The target is a DUF1805 domain-containing protein from Methanocorpusculum. Its site spans β-strands carrying both acidic and aromatic side chains, together with neighbouring loops and helices. The binder is an antibody Fv, with residues numbered sequentially along each chain. All structures and binding outcomes described here are computed, not measured.

Target sequence: MDLQYDRPGHAFGTVNGVELEGFCLPVPPSNLIFITAPGVFLGCGFFDMRTFDKLGIAAVRITGVSTLEELLAGKIAELTQSAETSGIRVGMTGNDALLRICSPHTHL

Starting design: VH: QVQLVQSGAEVKKPGSSVKVSCKASGGDFSLYYVSWVRQAPGQGLEYLGYIFPLFDSARYNQKFKGRVTITADKSTSTAYMELSSLRSEDTAVYYCARSDPPFSSAGSLPYWGQGTMVTVSS VL: DVVMTQSPLSLPVTLGQPASISCRSSQSLTYGNGNNYLYWFQQRPGQSPRRLIYKASNRDSGVPDRFSGSGSGTDFTLKISRVEAEDVGVYYCMQGLRTPPTFGQGTKLEIK

Folding the sequences together gives this model.
Amino acid sequence: MDLQYDRPGHAFGTVNGVELEGFCLPVPPSNLIFITAPGVFLGCGFFDMRTFDKLGIAAVRITGVSTLEELLAGKIAELTQSAETSGIRVGMTGNDALLRICSPHTHL
Amino acid sequence: QVQLVQSGAEVKKPGSSVKVSCKASGGDFSLYYVSWVRQAPGQGLEYLGYIFPLFDSARYNQKFKGRVTITADKSTSTAYMELSSLRSEDTAVYYCARSDPPFSSAGSLPYWGQGTMVTVSS
Amino acid sequence: DVVMTQSPLSLPVTLGQPASISCRSSQSLTYGNGNNYLYWFQQRPGQSPRRLIYKASNRDSGVPDRFSGSGSGTDFTLKISRVEAEDVGVYYCMQGLRTPPTFGQGTKLEIK
Repeated sequence: MDLQYDRPGHAFGTVNGVELEGFCLPVPPSNLIFITAPGVFLGCGFFDMRTFDKLGIAAVRITGVSTLEELLAGKIAELTQSAETSGIRVGMTGNDALLRICSPHTHL
Repeated sequence: QVQLVQSGAEVKKPGSSVKVSCKASGGDFSLYYVSWVRQAPGQGLEYLGYIFPLFDSARYNQKFKGRVTITADKSTSTAYMELSSLRSEDTAVYYCARSDPPFSSAGSLPYWGQGTMVTVSS
Repeated sequence: DVVMTQSPLSLPVTLGQPASISCRSSQSLTYGNGNNYLYWFQQRPGQSPRRLIYKASNRDSGVPDRFSGSGSGTDFTLKISRVEAEDVGVYYCMQGLRTPPTFGQGTKLEIK
């Protein structure tokens, strides 16, 4: 998935016609990095998954990243129960999680 | 506890602009998407666009491209929608709506303001 | 844009009787996690819309249990098991998956 930046630290992406937004806010000596999408939140190491669990949010935490591109390529270290229920697993990439959530569901 | 309070009714001439305010309370304003939706008299609901105040990121329904501007003032917890080059067809009630929980996308609309009537007449 | 089609557009109902509103989308609203990005709103006369149902079947807090939502894919239903006088108003479905969010035409519920 390619990100389309409209300014430094803010980007859009699309998965199967579903739009998502990426944010990268400098918090020296690091960055606060996250992606919002329908059905999932992807966060860098600054985000506490216990708080997202309490709120019932499908969320994943991906550590060791400093750019939005690294967040997408990085492996999920921790996730909420709602994310796990949605089929997301530790060891998947951020991109894999987005593809899982934003792809059409076919069942018969 | 979540409350969205909008500015009062306006009467405008064709060709002018209107700016509607939406003051939000309940939670950290910067972390919630604010959307704008309108309803012409006797008609259904039409989505205009949204803003995520944390990054001042706004997106617009392509139908209104170039005429609508959505902004936010984090210091006053207030979102704004400005519609320019007004036509009689823009006569409508304009609503703001806020997302929940924080960091959610704009697409579910659990909380609505009281609405602002904008009348465009020649 | 995703087209949302409601039926009926006018729904006169006798107090205490059930009511059912259909909503069909031009594209599937069911995505990879199994969620249905379909929402129901009630607009009482002179009021703002109020969300009743999120993700097709989940009642919002404070919504009476006589309201229920069901459906998947492209076909969704809002049911009221026993209509009360306070249920008068216009009901809208909305899809919240594709930009822009789009609404059905509305169904006006009236008491006979």

In the starting model, the heavy chain covers a hydrophobic surface around target Phe23 and Phe34 and makes polar contacts with target Glu19 and Glu21. The light chain meets the region around target Val18 and the target's C-terminal segment. Each round modifies the incumbent, the best design so far, and is judged against it.

Round 1 combines heavy-chain Phe52 to Ile with light-chain Tyr31 to Ser, giving a large predicted loss. In the incumbent, the phenylalanine rests against target Phe23 and Phe34, and the tyrosine against target Val18, Cys102, Ser103 and Pro104. The variant cannot be placed reliably. Removing two rings plausibly costs packing, but their contributions cannot be separated.

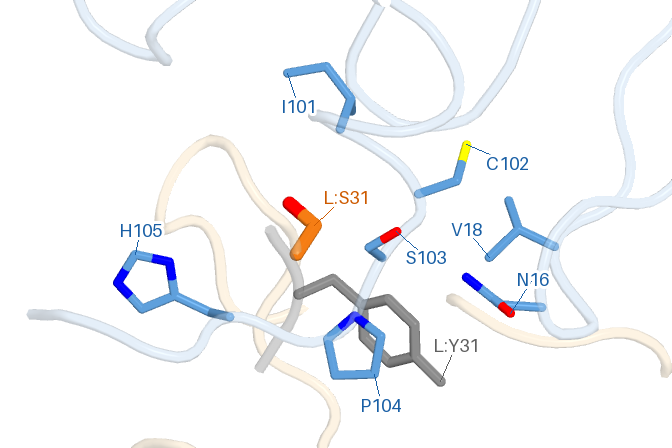
Light-chain Tyr31 to Ser, with the old side chain gray, the new one orange, and target residues including Val18, Cys102 and Pro104 blue. The close-ups each come from a single predicted structure, whose polar contacts are dashed; some don't hold up in repeat predictions, and the text doesn't count them.

Round 2 changes heavy-chain Ser57 to Ala and light-chain Tyr31 to Leu. The predicted gain is large, and both substitutions are kept. The alanine retains contact with target His10 but gives up the serine's hydrogen bond to target Glu21. The leucine settles against target Pro38, Ile101 and Cys102, a nonpolar patch that should suit an aliphatic side chain. Hydrogen bonds appear from heavy-chain Asp56 to target Arg7 and from light-chain Tyr37 to target Gly39, while a few contacts lapse, including the backbone bond between light-chain Thr30 and target His105. Neither substitution can be credited alone.

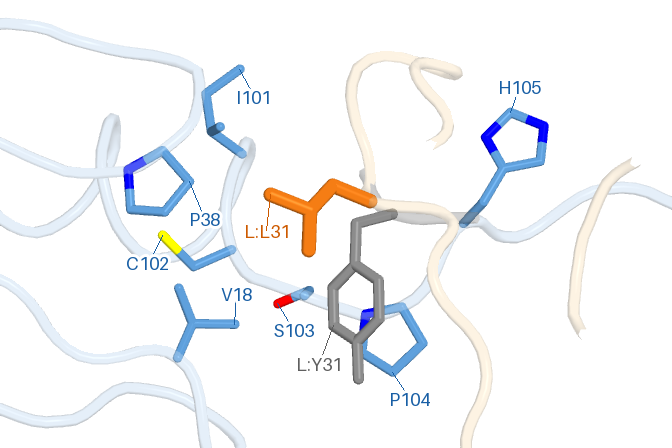
Light-chain Tyr31 to Leu beside target Val18, Pro38, Ile101 and Cys102.

In round 3, heavy-chain Leu31 to Phe brings a predicted loss. Neither side chain touches the target consistently, and the only change elsewhere is added packing between heavy-chain Leu54 and target Phe34. The contacts do not explain this result.

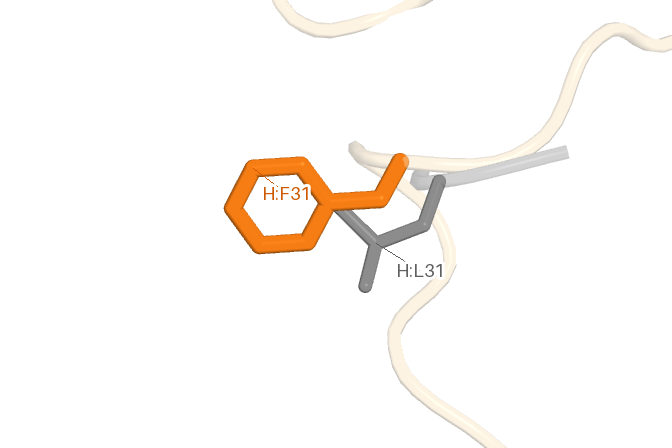
Heavy-chain Leu31 to Phe, with no target residue near enough to be drawn.

Round 4 takes heavy-chain Phe52 to Tyr, and a large predicted loss follows. The original ring lies against target Phe23 and Phe34, whereas the variant has no dependable modelled placement. Because tyrosine adds only a hydroxyl, the likely explanation is that this aromatic contact lacks either room or a partner for a polar group.

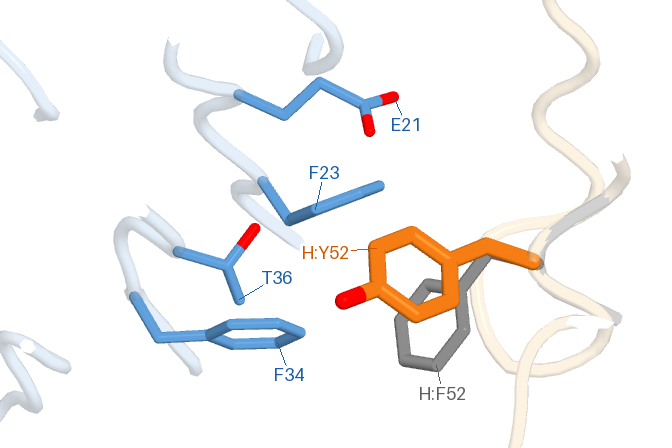
Heavy-chain Phe52 to Tyr, overlaid on the incumbent's pose near target Glu21, Phe23, Phe34 and Thr36.

Round 5 pairs heavy-chain Leu54 to Ile with heavy-chain Pro102 to Leu, for a large predicted loss. Leu54 only grazes target Phe34 and Pro102 sits against target Leu55, but neither replacement holds any steady contact. Three other heavy-chain interactions disappear: Tyr33 with target Thr36, Phe52 with target Phe34, and Pro101 with target Ile57. This suggests a disturbance reaching beyond the substituted positions.

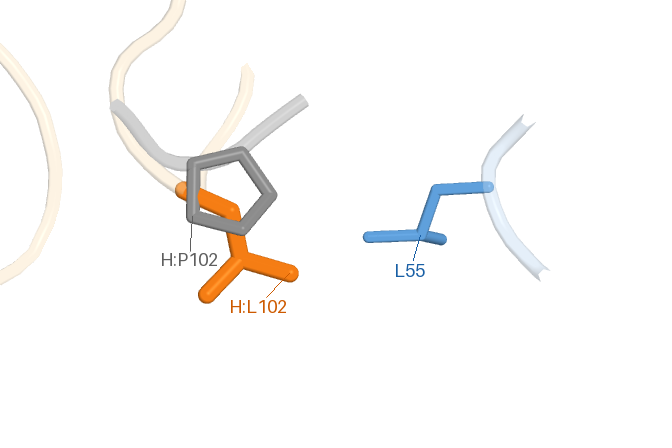
Heavy-chain Pro102 to Leu beside target Leu55.

Light-chain Leu31 to Val, in round 6, produces a predicted loss. Leucine reaches target Pro38, Ile101 and Cys102, while valine reaches only Ile101. New packing of heavy-chain Pro101 against target Leu55 and of light-chain Asn33 against target Ser86 apparently does not compensate. Both residues are hydrophobic, so length and shape probably matter here.

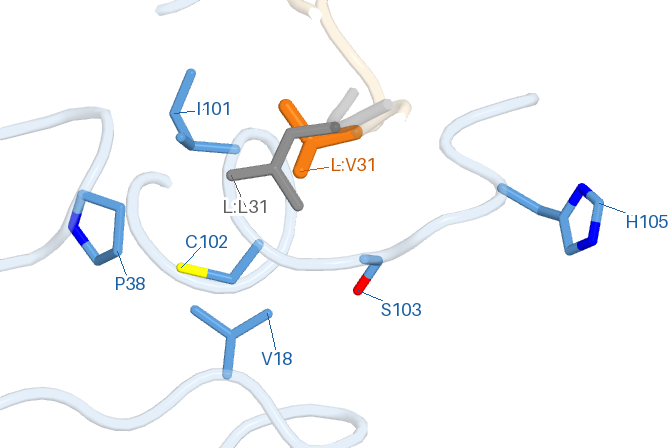
Light-chain Leu31 to Val near target Pro38, Ile101 and Cys102.

Round 7 introduces heavy-chain Phe55 to Ile and light-chain Gly32 to Tyr, and the result is a large predicted loss. The isoleucine preserves the backbone hydrogen bond to target Arg7 and packing with target Phe23 and Leu25, but exchanges target Phe34 for His10. The tyrosine engages target Arg100, yet of glycine's backbone bonds to target Ile101 and Ser103, it keeps only the second. Light-chain Leu31 and Asn33 also lose target Ile101, and heavy-chain Phe103 loses target Phe47. The missing ring, a crowded light-chain loop, or both could be responsible.

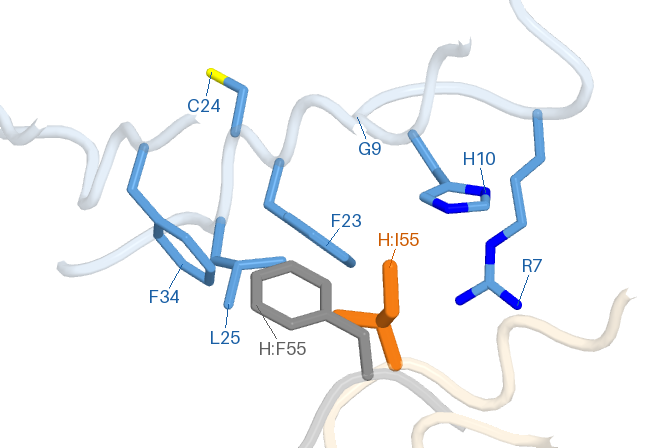
Heavy-chain Phe55 to Ile among target Arg7, His10, Phe23, Leu25 and Phe34.

Round 8, heavy-chain Phe103 to Asp, yields a large predicted loss. This CDR-H3 ring normally nests among target Phe34, Phe41 and Phe47, and no trustworthy pose emerges for the variant. A carboxylate would probably pay heavily for leaving water to enter an aromatic cluster.

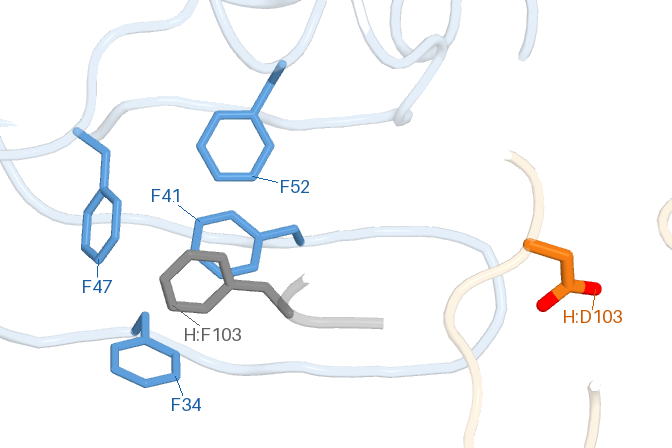
Heavy-chain Phe103 to Asp, overlaid on the incumbent's pose with target Phe34, Phe41, Phe47 and Phe52.

Round 9 changes heavy-chain Phe103 to Leu, and the predicted loss is again large. Leucine still touches target Phe34 and Phe41 but no longer reaches target Phe47. Taken with the aspartate result, this implies that the cluster needs the size or flat aromatic face of phenylalanine as well as its hydrophobicity.

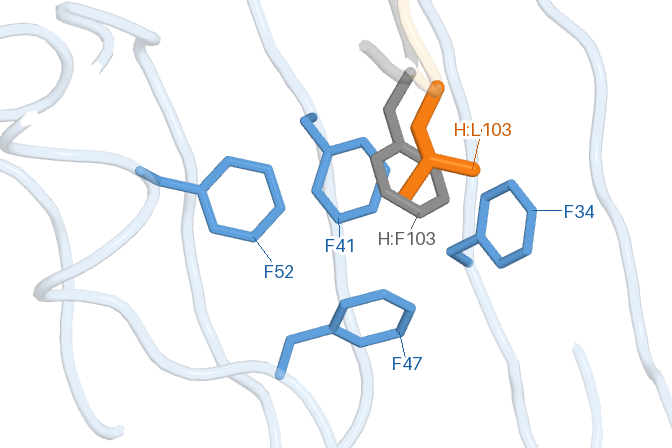
Heavy-chain Phe103 to Leu among target Phe34, Phe41, Phe47 and Phe52.

With light-chain Thr99 to Arg, round 10 delivers a predicted gain and a new incumbent. In CDR-L3, the threonine's hydrogen bond to target Glu19 gives way to an arginine lying against that same residue. A positive charge beside this acidic part of the strand is a plausible source of the benefit.

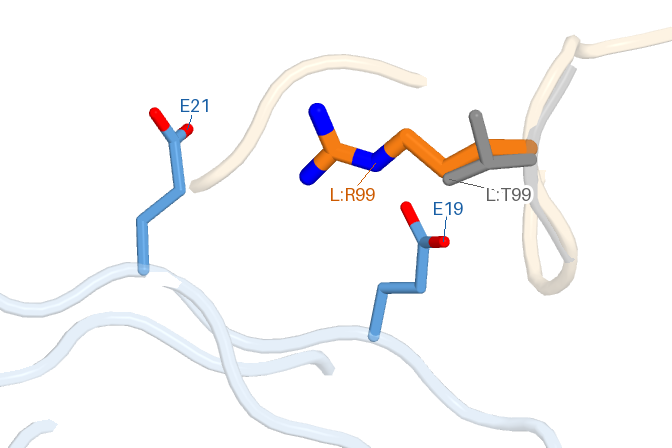
Light-chain Thr99 to Arg beside target Glu19 and Glu21.

Round 11 tests heavy-chain Pro102 to Leu alone and returns a large predicted loss. The side chain's contact shifts from target Leu55 to Ile57, and the same three neighbouring interactions vanish as in round 5. This substitution is therefore damaging without any change at heavy-chain Leu54. Proline's restricted backbone may hold CDR-H3 in a shape that seats the adjacent loops.

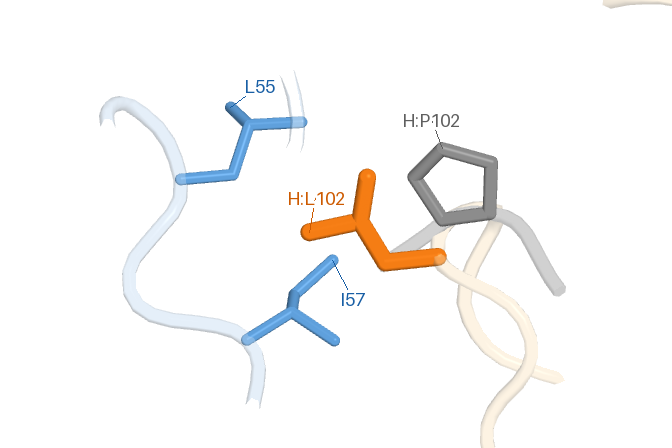
Heavy-chain Pro102 to Leu near target Leu55 and Ile57.

In round 12, heavy-chain Pro102 to Leu and Phe103 to Leu together cause a large predicted loss. Position 102 loses steady contact. Position 103, which touches target Phe34, Phe41, Phe47 and Phe52 in the current incumbent, keeps only target Phe41 and Phe52. Heavy-chain Tyr33, Phe52 and Phe55 each shed a contact too. The outcome agrees with those of the two single substitutions.

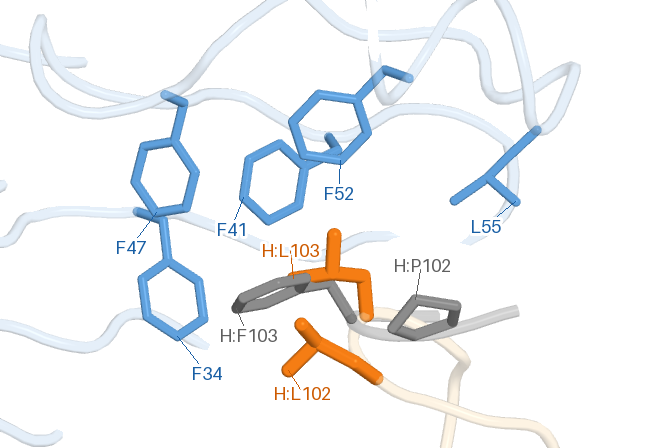
Heavy-chain Pro102 to Leu and Phe103 to Leu with target Phe34, Phe41, Phe47, Phe52 and Leu55.

Round 13 combines heavy-chain Tyr33 to Arg with light-chain Arg98 to Gln. Predicted binding is essentially unchanged, and the incumbent stays. The new arginine replaces a hydrogen bond to target Glu21 with a salt bridge and still bonds to target Thr36. The glutamine keeps a hydrogen bond to the backbone of target Gly17 but loses the one to target Asn16. Both substitutions may be tolerated, or their effects may cancel.

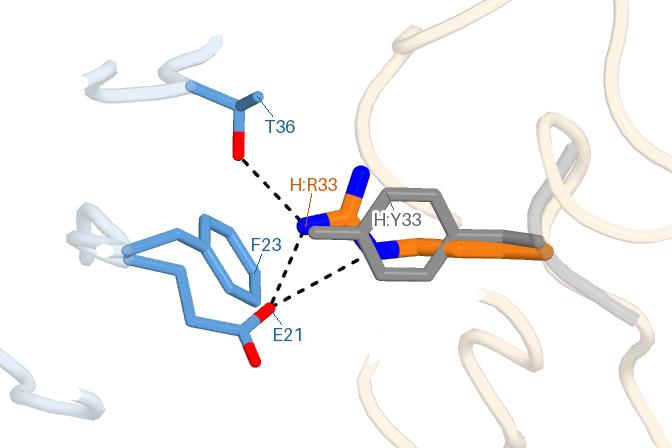
Heavy-chain Tyr33 to Arg beside target Glu21, Phe23 and Thr36.

Light-chain Leu31 to Val and Arg99 to Asn make up round 14, which ends in a large predicted loss. Valine again touches only target Ile101. Asparagine hydrogen-bonds to target Glu19 but offers no complementary charge, and light-chain Asn33 adds a bond to target Ser86. Valine alone costs less in round 6, suggesting that removing the arginine adds to the penalty, although the incumbents differ.

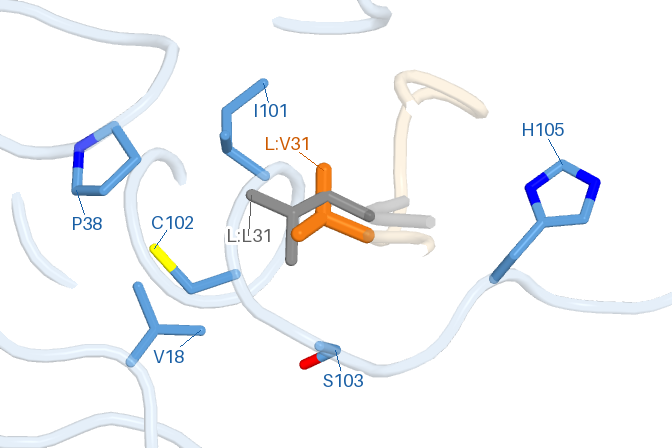
Light-chain Leu31 to Val with target Val18, Pro38, Ile101 and Cys102.

Round 15 takes heavy-chain Tyr33 to Ala and heavy-chain Ala57 to Leu, at a large predicted loss. Alanine cannot make the tyrosine's hydrogen bonds to target Glu21 and Thr36, and the bulkier leucine finds no partner beyond target His10. Packing also lapses between heavy-chain Tyr50, Phe52 and Phe55 and target Glu21, Phe34 and Cys24, respectively. Lost polar anchoring and crowding in CDR-H2 are both possible causes.

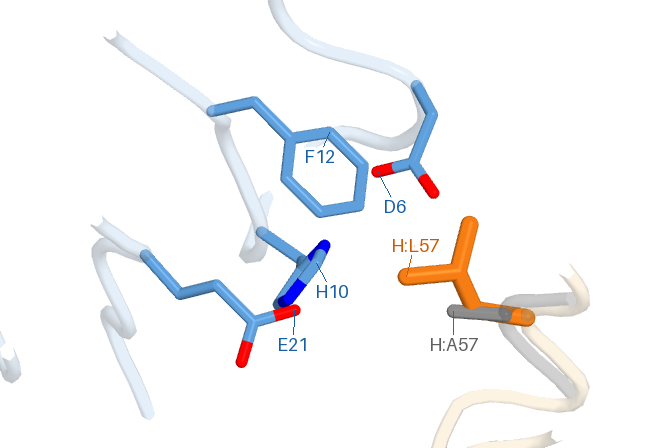
Heavy-chain Ala57 to Leu, with the incumbent overlaid on the new pose near target Asp6, His10, Phe12 and Glu21.

In round 16, heavy-chain Ser105 to Pro gives a predicted gain and is carried forward. Serine only brushes target Thr36, Ala37 and Pro38, whereas proline packs against all three. Its nonpolar ring probably fills this space better and may also stiffen CDR-H3.

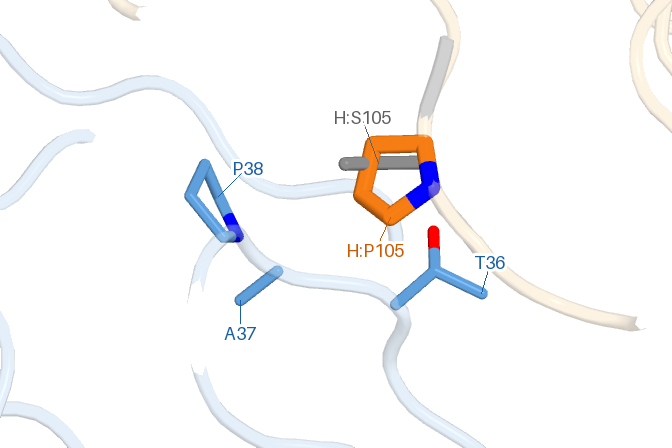
Heavy-chain Ser105 to Pro beside target Thr36, Ala37 and Pro38.

Round 17 changes heavy-chain Ala57 to Gln, resulting in a predicted loss. Alanine touches only target His10, while glutamine hydrogen-bonds to target Asp6, Arg7 and His10 and also reaches target Phe23. However, packing is lost between heavy-chain Tyr33 and target Glu21, and between heavy-chain Pro105 and target Pro38. The new bonds may not repay the cost of burying a flexible polar side chain and unsettling other contacts.

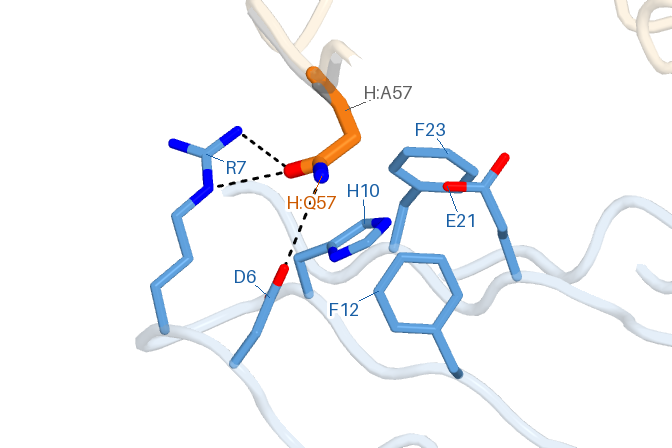
Heavy-chain Ala57 to Gln among target Asp6, Arg7, His10 and Phe23.

The best design overall is the incumbent from round 16, which shows a large predicted gain over the start and a confidently modelled interface. It carries heavy-chain Ser57 to Ala and Ser105 to Pro, with light-chain Tyr31 to Leu and Thr99 to Arg.

Final design: VH: QVQLVQSGAEVKKPGSSVKVSCKASGGDFSLYYVSWVRQAPGQGLEYLGYIFPLFDAARYNQKFKGRVTITADKSTSTAYMELSSLRSEDTAVYYCARSDPPFSPAGSLPYWGQGTMVTVSS VL: DVVMTQSPLSLPVTLGQPASISCRSSQSLTLGNGNNYLYWFQQRPGQSPRRLIYKASNRDSGVPDRFSGSGSGTDFTLKISRVEAEDVGVYYCMQGLRRPPTFGQGTKLEIK

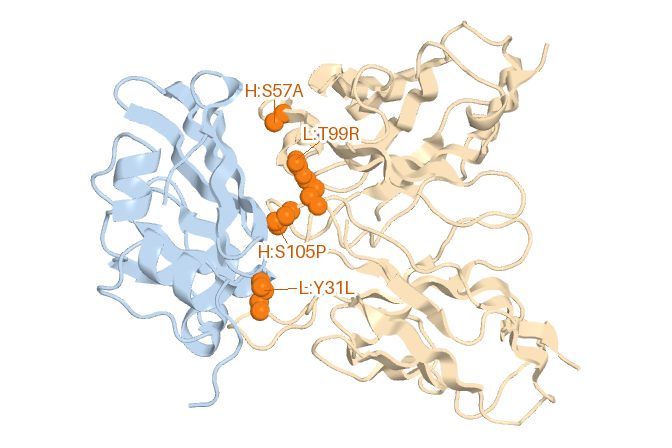
The final complex, with the target pale blue, the binder pale orange, and side chains that differ from the start as orange spheres.

Against this target, the predictions favor an aromatic core, with heavy-chain Phe103 among target Phe34, Phe41, Phe47 and Phe52, and heavy-chain Phe52 against target Phe23 and Phe34. Around that core they favor prolines at heavy-chain positions 102 and 105, a small residue at heavy-chain 57, and a leucine at light-chain 31 that spans target Pro38, Ile101 and Cys102. On the acidic strand, they favor arginine at light-chain 99, which joins heavy-chain Arg59 in salt-bridging target Glu19 in the final model. A polar partner for target Glu21 and Thr36 at heavy-chain 33 also appears worth keeping, as do heavy-chain Phe55 and light-chain Gly32, though that evidence comes only from paired substitutions.

The predictions disfavor a smaller or charged residue at heavy-chain 103, a hydroxyl on the heavy-chain 52 ring, leucine at heavy-chain 102, valine at light-chain 31 and, for unclear reasons, phenylalanine at heavy-chain 31. They also disfavor enlarging heavy-chain 57, even when the larger side chain adds hydrogen bonds.